# Reading a minibinder interface on a TlpA family reductase, one swap at a time

The target is a TlpA family protein disulfide reductase from Streptomyces, or possibly one domain of it. Proteins of this family use a pair of cysteines to reduce disulfide bonds.

Target sequence: MKEGERPPAPDFSGTTLEGRTVHLSDYRGEVVVVNAWASWCGPCRIEAPELKKIQQRWKSRGLQVLGIDHDNNRADALAFQHDHHLGYPSLHDPSGRQALKLPHGLVNPQSLPFTIVVDEDGRIAAAQMGAVTATALRKAVTPLLRAAGKTPAAS

The binder is a helical miniprotein of 68 residues.

Starting design: MTLEEKNAELLEYMKKLQGQPGYQYVIDDPELAEKYYDEWFAEVPEEKKPDMRRMLELLKEIQRELAQ

The predicted pose of the binder on its target:
């Protein structure tokens, strides 16, 4: 999305799977990759290693992944997070209420997975429905990290 | 039902029905799935067809409310 046409992201807020209170606004100054998932979702399982790669590679360089878990059963979500070694926090959102706050027409909020990229000012810079790859995510986040004065890990 | 209650119910049907023939068609385009329902869901087991119908109806209701 063009810089001047980026809508503000909702301040996704709630309790993580581990019980910690988190707000998206806590990550101002960072590029945030917000990923909607559920443990029962097949394509979510396929993309989980790709998100893990991005978090591991870029965490110390101004990028944060924030999950939004749609599982009704929190124990299933915790097992998924543990089994896939996600390494990033996820809000527990069994009603999917966080996704319902997204600007109309951006993604289908009932489609799992989807991913939005939020720039350092808290504005939505990119959105994708369906499974993502680390390559596609790197292409989306690299210009934002550079604009924020941060160096990509690959350079 | 509130929008959130409809969405929570929808997520339970999605968990239940993922992998069934035609599931992704409903998610991708519920209005088109409604139009071609008999053709696209003919291979859904008869015992699961009521659940597939309910999922489709919930999606349509939620998307219509979000468009307002």
């Amino acid at each position: 999305m063009k810089e001047g046409e980026r809508p503000p992201a909702p301040d996704f807020s709630g309790t993580t799977l581990e019980g910690r209170t988190v707000h998206l606004s806590d990550y101002r100054g960072e590029v945030v990759v917000v990923n909607a998932w559920a443990s029962w979702c097949g394509p979510c399982r396929i993309e989980a290693p790709e998100l893990k790669k991005i978090q591991q590679r870029w965490k110390s360089r101004g990028l944060q992944v924030l999950g939004i878990d749609h599982d009704n059963n929190r124990a299933d979500a915790l097992a998924f997070q543990h089994d896939h070694h996600l390494g990033y926090p996820s809000l527990h959102d069994p009603s999917g209420r966080q996704a319902l706050k997204l600007p109309h027409g951006l993604v289908n909020p009932q489609s799992l997975p989807f991913t939005i990229v939020v720039d350092e000012d808290g504005r939505i810079a990119a959105a994708q429905m369906g499974a993502v790859t680390a390559t596609a995510l790197r292409k989306a986040v690299t210009p934002l990290l550079r604009a924020a004065g941060k160096t990509p890990a690959a350079s | 039902m509130t929008l959130e209650e409809k969405n929570a119910e929808l997520l339970e049907y999605m968990k239940k029905l993922q992998g069934q023939p035609g599931y992704q068609y409903v998610i991708d385009d519920p209005e088109l799935a409604e139009k071609y329902y008999d053709e696209w869901f003919a291979e859904v087991p008869e015992e699961k067809k009521p659940d597939m119908r309910r999922m489709l109806e919930l999606l349509k209701e939620i998307q219509r409310e979000l468009a307002q």

The site on the target is mostly loops, including Trp40 to Gly42, His70, Asn72, Ser95, His104 and Asn108 to Leu112, along with helical residues such as Arg97 and Leu100. The binder faces it mainly with helices 1 and 4.

Every verdict on binding here comes from a computed assessment of a modelled interface, so neither structures nor outcomes are measured. Each design makes one swap in the binder and is compared with the baseline, the best design up to that point.

## 1. What happens when lysine 15 is changed to histidine?

Prediction: The design is on a par with the baseline, which stays in place. In helix 1, both Lys15 and His15 rest against the target's Trp40, suggesting that either a long chain or a ring can cover this tryptophan. The binder's Gln18 loses its hydrogen bond to the backbone of target Gly42, at no evident net cost.

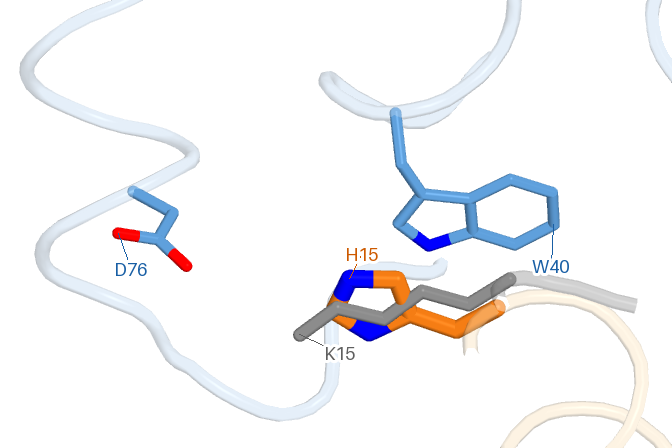
Lysine 15 to histidine beside target Trp40 and Asp76, with the old side chain gray, the new one orange and target residues blue. Each close-up shows one of several predicted models, with close polar atoms joined by dashes; the description keeps to bonds found in a majority of the models.

## 2. How does the design fare with glutamate 4 to lysine?

Prediction: It is a far poorer predicted binder. Glu4, near the start of helix 1, lies against the target's Arg97 and forms a salt bridge with it. With lysine, the model cannot place the binder reliably. Setting a positive charge beside an arginine plausibly turns attraction into repulsion.

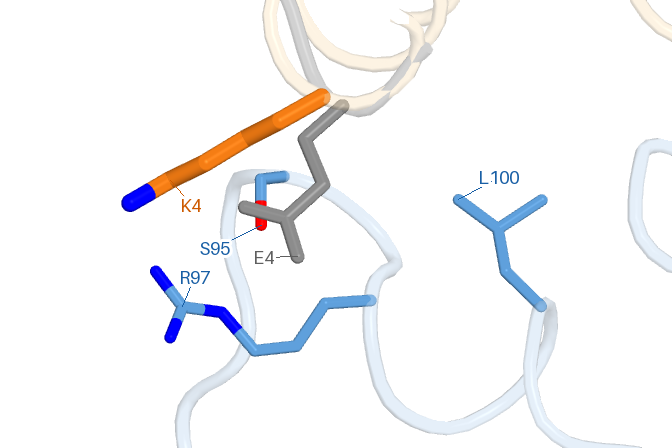
Lysine in place of glutamate 4, overlaid on the baseline pose with target Ser95, Arg97 and Leu100.

## 3. What does glutamine 63 to asparagine do?

Prediction: The two designs come out about level, and the baseline is kept. Gln63 in helix 4 only grazes the target's Asn108 and Gln110, and the shorter Asn63 grazes just Gln110. The swap preserves the polar amide, and the lost reach seems to matter little.

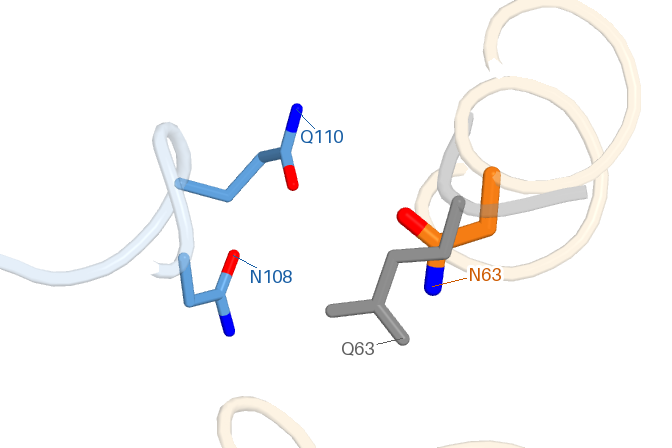
Glutamine 63 to asparagine, with target Asn108 and Gln110.

## 4. What about glutamine 18 to leucine?

Prediction: This design is much less likely to bind, by the model. Gln18, in the loop after helix 1, leans on the target's Trp40 and hydrogen-bonds to the backbone of Gly42. The leucine version has no dependable pose. Leucine could cover a ring, but it has no polar group to offer the target's backbone, which may be the problem.

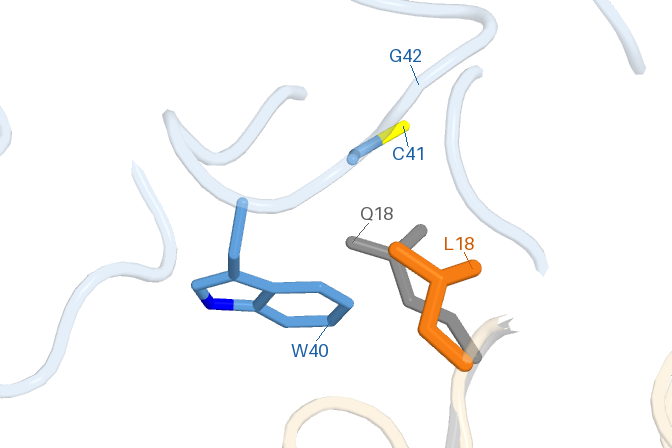
Glutamine 18 to leucine, with target Trp40, Cys41 and Gly42.

## 5. What about glutamine 18 to arginine?

Prediction: The design underperforms in silico. Arg18 still lies against the target's Trp40, but its hydrogen bond goes to the backbone of Trp40 instead of Gly42. Keeping a hydrogen-bond donor may explain why it loses less than leucine does, while glutamine's smaller, neutral amide appears to fit this loop best.

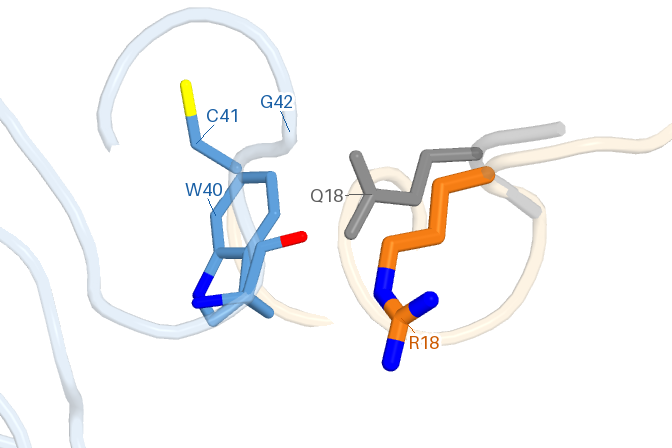
Glutamine 18 to arginine, with target Trp40, Cys41 and Gly42.

## 6. How does alanine 8 to asparagine turn out?

Prediction: It comes out far behind in the prediction. Ala8 in helix 1 sets its methyl group against the target's Ser95, and with asparagine the model finds no convincing complex. The helix probably passes too close to this loop to accommodate a larger, polar side chain.

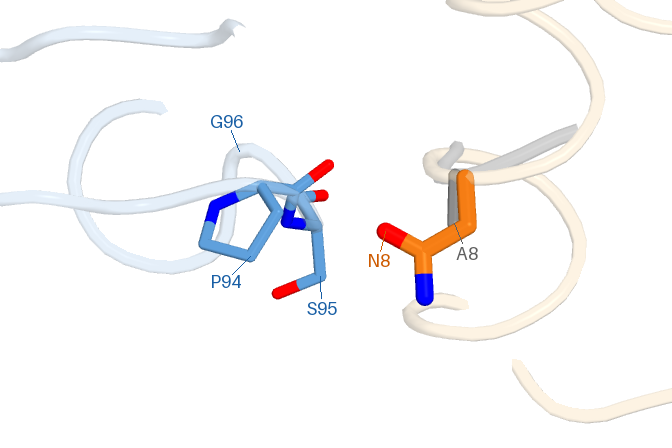
Asparagine in place of alanine 8, overlaid on the baseline pose with target Pro94, Ser95 and Gly96.

## 7. What follows from glutamate 4 to phenylalanine?

Prediction: The result is a much poorer predicted binder. Glu4's salt bridge to the target's Arg97 is impossible for phenylalanine, and the binder's placement becomes uncertain. Aromatic rings can stack on arginine, but that does not seem to replace the acid here. Since both a neutral ring and a lysine fail in the model, repulsion cannot be the whole explanation.

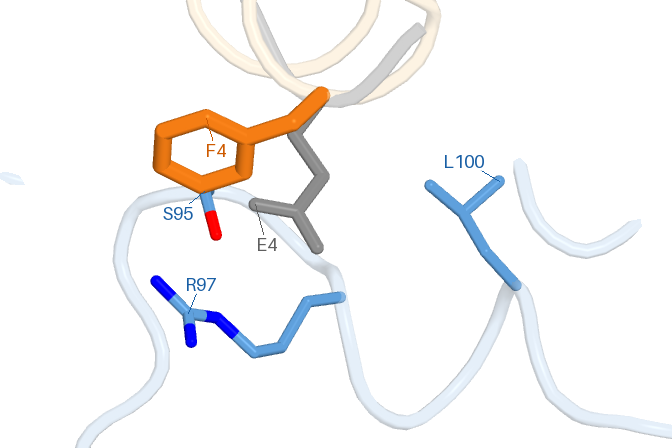
Phenylalanine in place of glutamate 4, overlaid on the baseline pose with target Ser95, Arg97 and Leu100.

## 8. What is the effect of leucine 59 to arginine?

Prediction: The design outperforms the baseline in silico. Leu59 in helix 4 sits against the target's Gln110. Arg59 keeps that contact and adds a hydrogen bond to target Asn108. A long side chain with a polar tip likely suits this amide-rich loop better than a purely hydrophobic one. The design with Arg59 becomes the baseline.

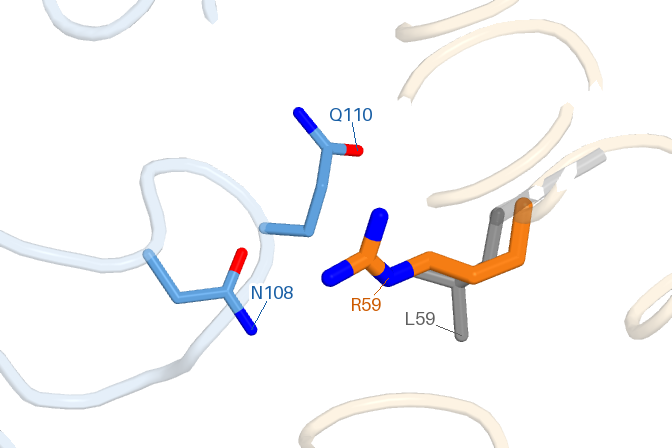
Leucine 59 to arginine, with target Asn108 and Gln110.

## 9. How does methionine 14 to phenylalanine compare?

Prediction: By the model, binding is far less likely. In the baseline, Met14 of helix 1 nestles against the target's Trp40 and Leu112. Phenylalanine leaves the model without a trustworthy pose. Both residues are hydrophobic, so shape is the likely issue: methionine can bend into a space that a broad, rigid ring may not fit.

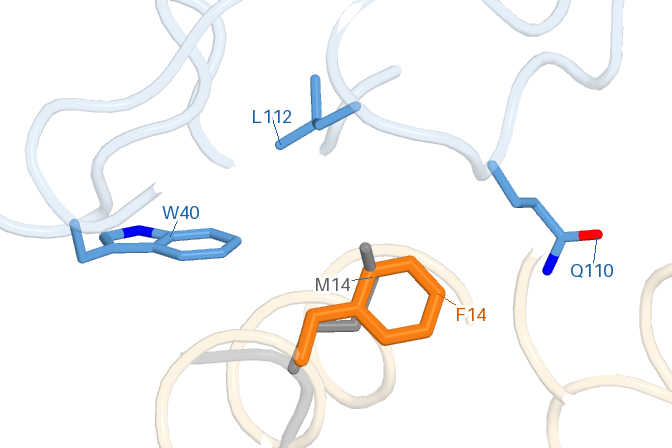
Methionine 14 to phenylalanine, with target Trp40, Gln110 and Leu112.

## 10. What happens with leucine 10 to arginine?

Prediction: This design is a better predicted binder. Leu10 in helix 1 simply rests on the target's Gln110. Arg10 does so too, and also hydrogen-bonds to both its side chain and its backbone, which plausibly accounts for the gain.

The surrounding network shifts as well. The binder's Asn7 gives up its hydrogen bond to Gln110, and Arg59 trades its bond to target Asn108 for a backbone hydrogen bond with Gln110. The new baseline carries both Arg10 and Arg59.

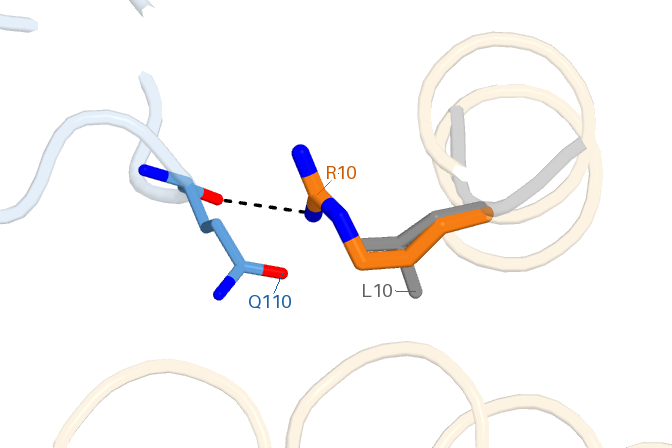
Leucine 10 to arginine, with target Gln110.

## 11. What does glutamate 4 to aspartate do?

Prediction: The design falls behind the baseline in the prediction. In the current baseline, Glu4 lies against the target's Arg97 without a salt bridge. Asp4 forms one and touches target Ser95, but it no longer packs along Arg97, and the binder's Ala8 loses contact with Ser95.

Aspartate costs less than lysine or phenylalanine did on the earlier baseline. Together, the swaps suggest that this position favors both a negative charge and glutamate's length.

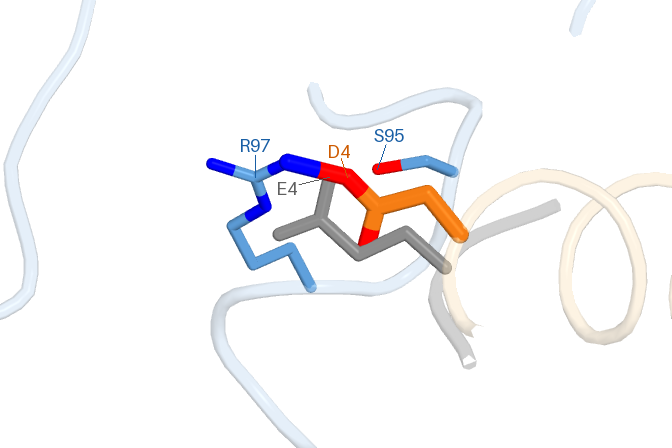
Glutamate 4 to aspartate, with target Ser95 and Arg97.

## 12. How does glutamate 12 to arginine fare?

Prediction: It is less likely to bind, by the model. Glu12 in helix 1 rests against the target's Asn72, whereas Arg12 only brushes it. The binder's Gln18 also loses its hydrogen bond to the backbone of target Gly42. That bond disappears in design 1 without a penalty, so the looser contact with Asn72 or the reversed charge may matter more.

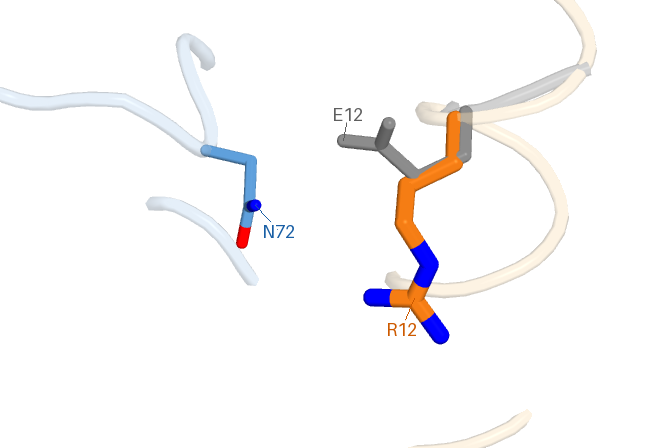
Glutamate 12 to arginine, with target Asn72.

## 13. What comes of leucine 3 to aspartate?

Prediction: The design underperforms badly in silico. Leu3, at the start of helix 1, makes a hydrophobic contact with the target's Leu100. With aspartate, no reliable binding arrangement emerges. A short, charged side chain is presumably a poor partner for that nonpolar surface.

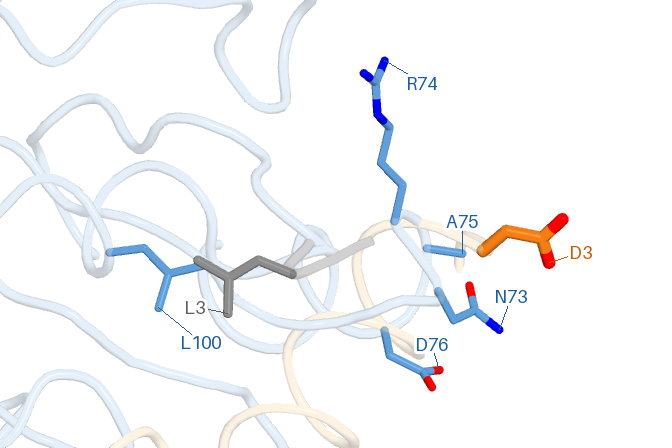
Aspartate in place of leucine 3, overlaid on the baseline pose with target Asn73, Arg74, Ala75, Asp76 and Leu100.

## 14. And leucine 3 to alanine?

Prediction: This is also a far poorer predicted binder. Alanine trims Leu3's contact surface for target Leu100 to a methyl group, and the pose is again uncertain. Alanine is uncharged and favors helices, so the simplest reading of both swaps is that this position needs hydrophobic bulk.

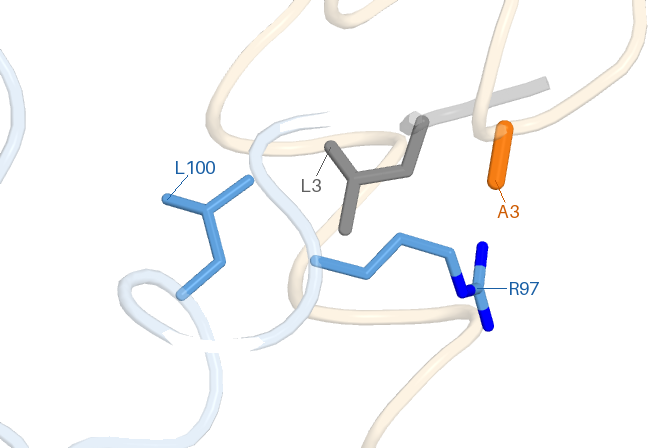
Leucine 3 to alanine, with target Arg97 and Leu100.

## 15. What is the effect of leucine 66 to asparagine?

Prediction: The design trails the baseline by a wide margin in the model. Leu66, near the end of helix 4, packs against the target's Leu100, while its backbone hydrogen-bonds to target His104. Asn66 still touches Leu100 and bonds to its backbone, but the His104 link is gone.

Elsewhere, the binder's Ile62 now meets Leu100, and Glu4 and Asn7 pack on target Ser95 as Ala8 lets go of it. These new contacts apparently cannot make up for losing the hydrophobic side chain and the His104 bond.

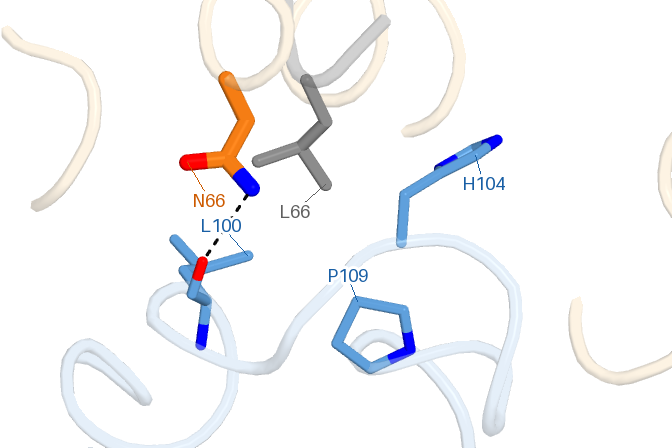
Leucine 66 to asparagine, with target Leu100, His104 and Pro109.

## 16. How does glutamine 63 to valine turn out?

Prediction: It is much less likely to bind, by the model. Gln63 and Val63 each make only glancing contact with the target's Gln110, and the binder's Glu4 even regains its salt bridge to target Arg97. The contacts do not explain the drop. Since asparagine is tolerated on the earlier baseline, one possibility is that valine's branched, nonpolar side chain sits poorly in this part of helix 4.

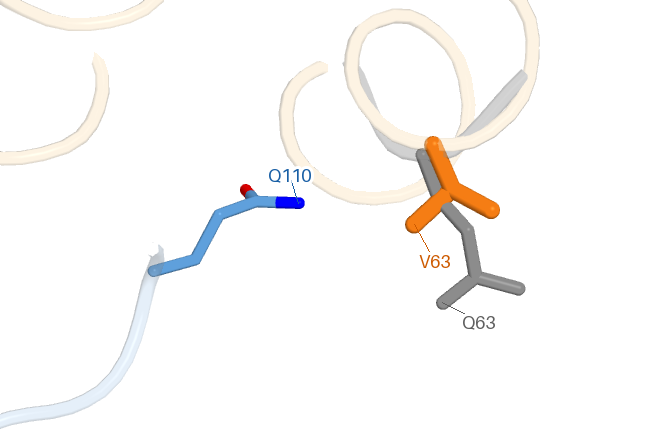
Glutamine 63 to valine, with target Gln110.

## 17. What happens with asparagine 7 to arginine?

Prediction: The design comes out far behind in silico. Asn7 in helix 1 hydrogen-bonds to the backbone of the target's Ser95 and Gly96 and tucks against Leu100. With arginine, the model cannot settle on a pose. A short amide can make these close bonds, whereas arginine probably lacks the room.

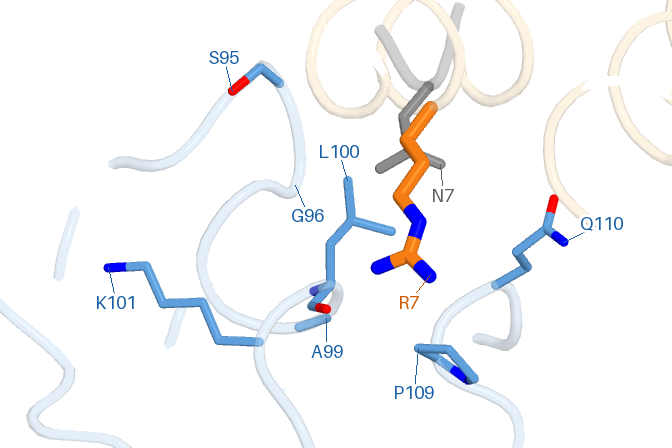
Arginine in place of asparagine 7, overlaid on the baseline pose with target Ser95, Gly96, Ala99, Leu100, Lys101, Pro109 and Gln110.

## The resulting design

The best overall is design 10, which combines leucine 59 to arginine with leucine 10 to arginine. It is a far better predicted binder than the starting design, and its interface is modelled with confidence.

Final sequence: MTLEEKNAERLEYMKKLQGQPGYQYVIDDPELAEKYYDEWFAEVPEEKKPDMRRMLELRKEIQRELAQ

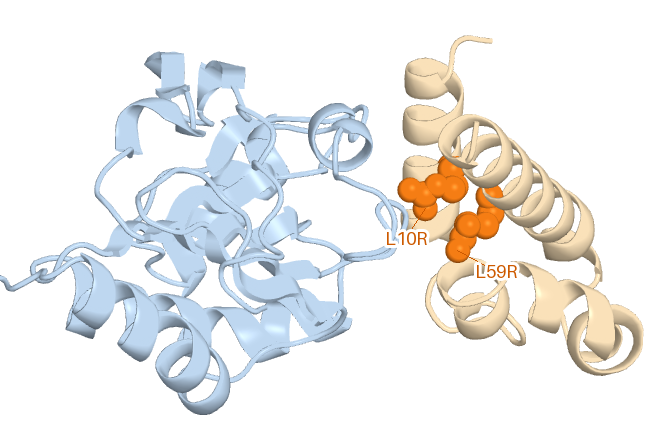
The whole final complex, with the target pale blue, the binder pale orange and the side chains that differ from the start as orange spheres.

## What this target wants from a binder

Around the target's Gln110, the predictions favor long side chains that can both pack and donate hydrogen bonds, with arginine preferred to leucine at binder positions 10 and 59. Around target Leu100, they favor hydrophobic bulk, supplied by the binder's Leu3 and Leu66.

Beside the target's Ser95 to Arg97, the model prefers a short amide at binder position 7, a small side chain at 8 and glutamate at 4. Near target Trp40, it prefers flexible methionine at 14 and glutamine at 18, while 15 accepts lysine or histidine. Glutamate at 12 suits target Asn72 better than arginine does. The binder's Leu11, Ile27 and Ile62 also contact the target, but are untested.

The predictions argue against small or polar partners for target Leu100, bulkier residues at binder positions 7, 8 and 14, and loss of the acid at 4. They also disfavor leucine at 18 and valine at 63, where either amide is accepted. Arginine is no general remedy: it improves predicted binding at 10 and 59, but weakens it at 7, 12 and 18.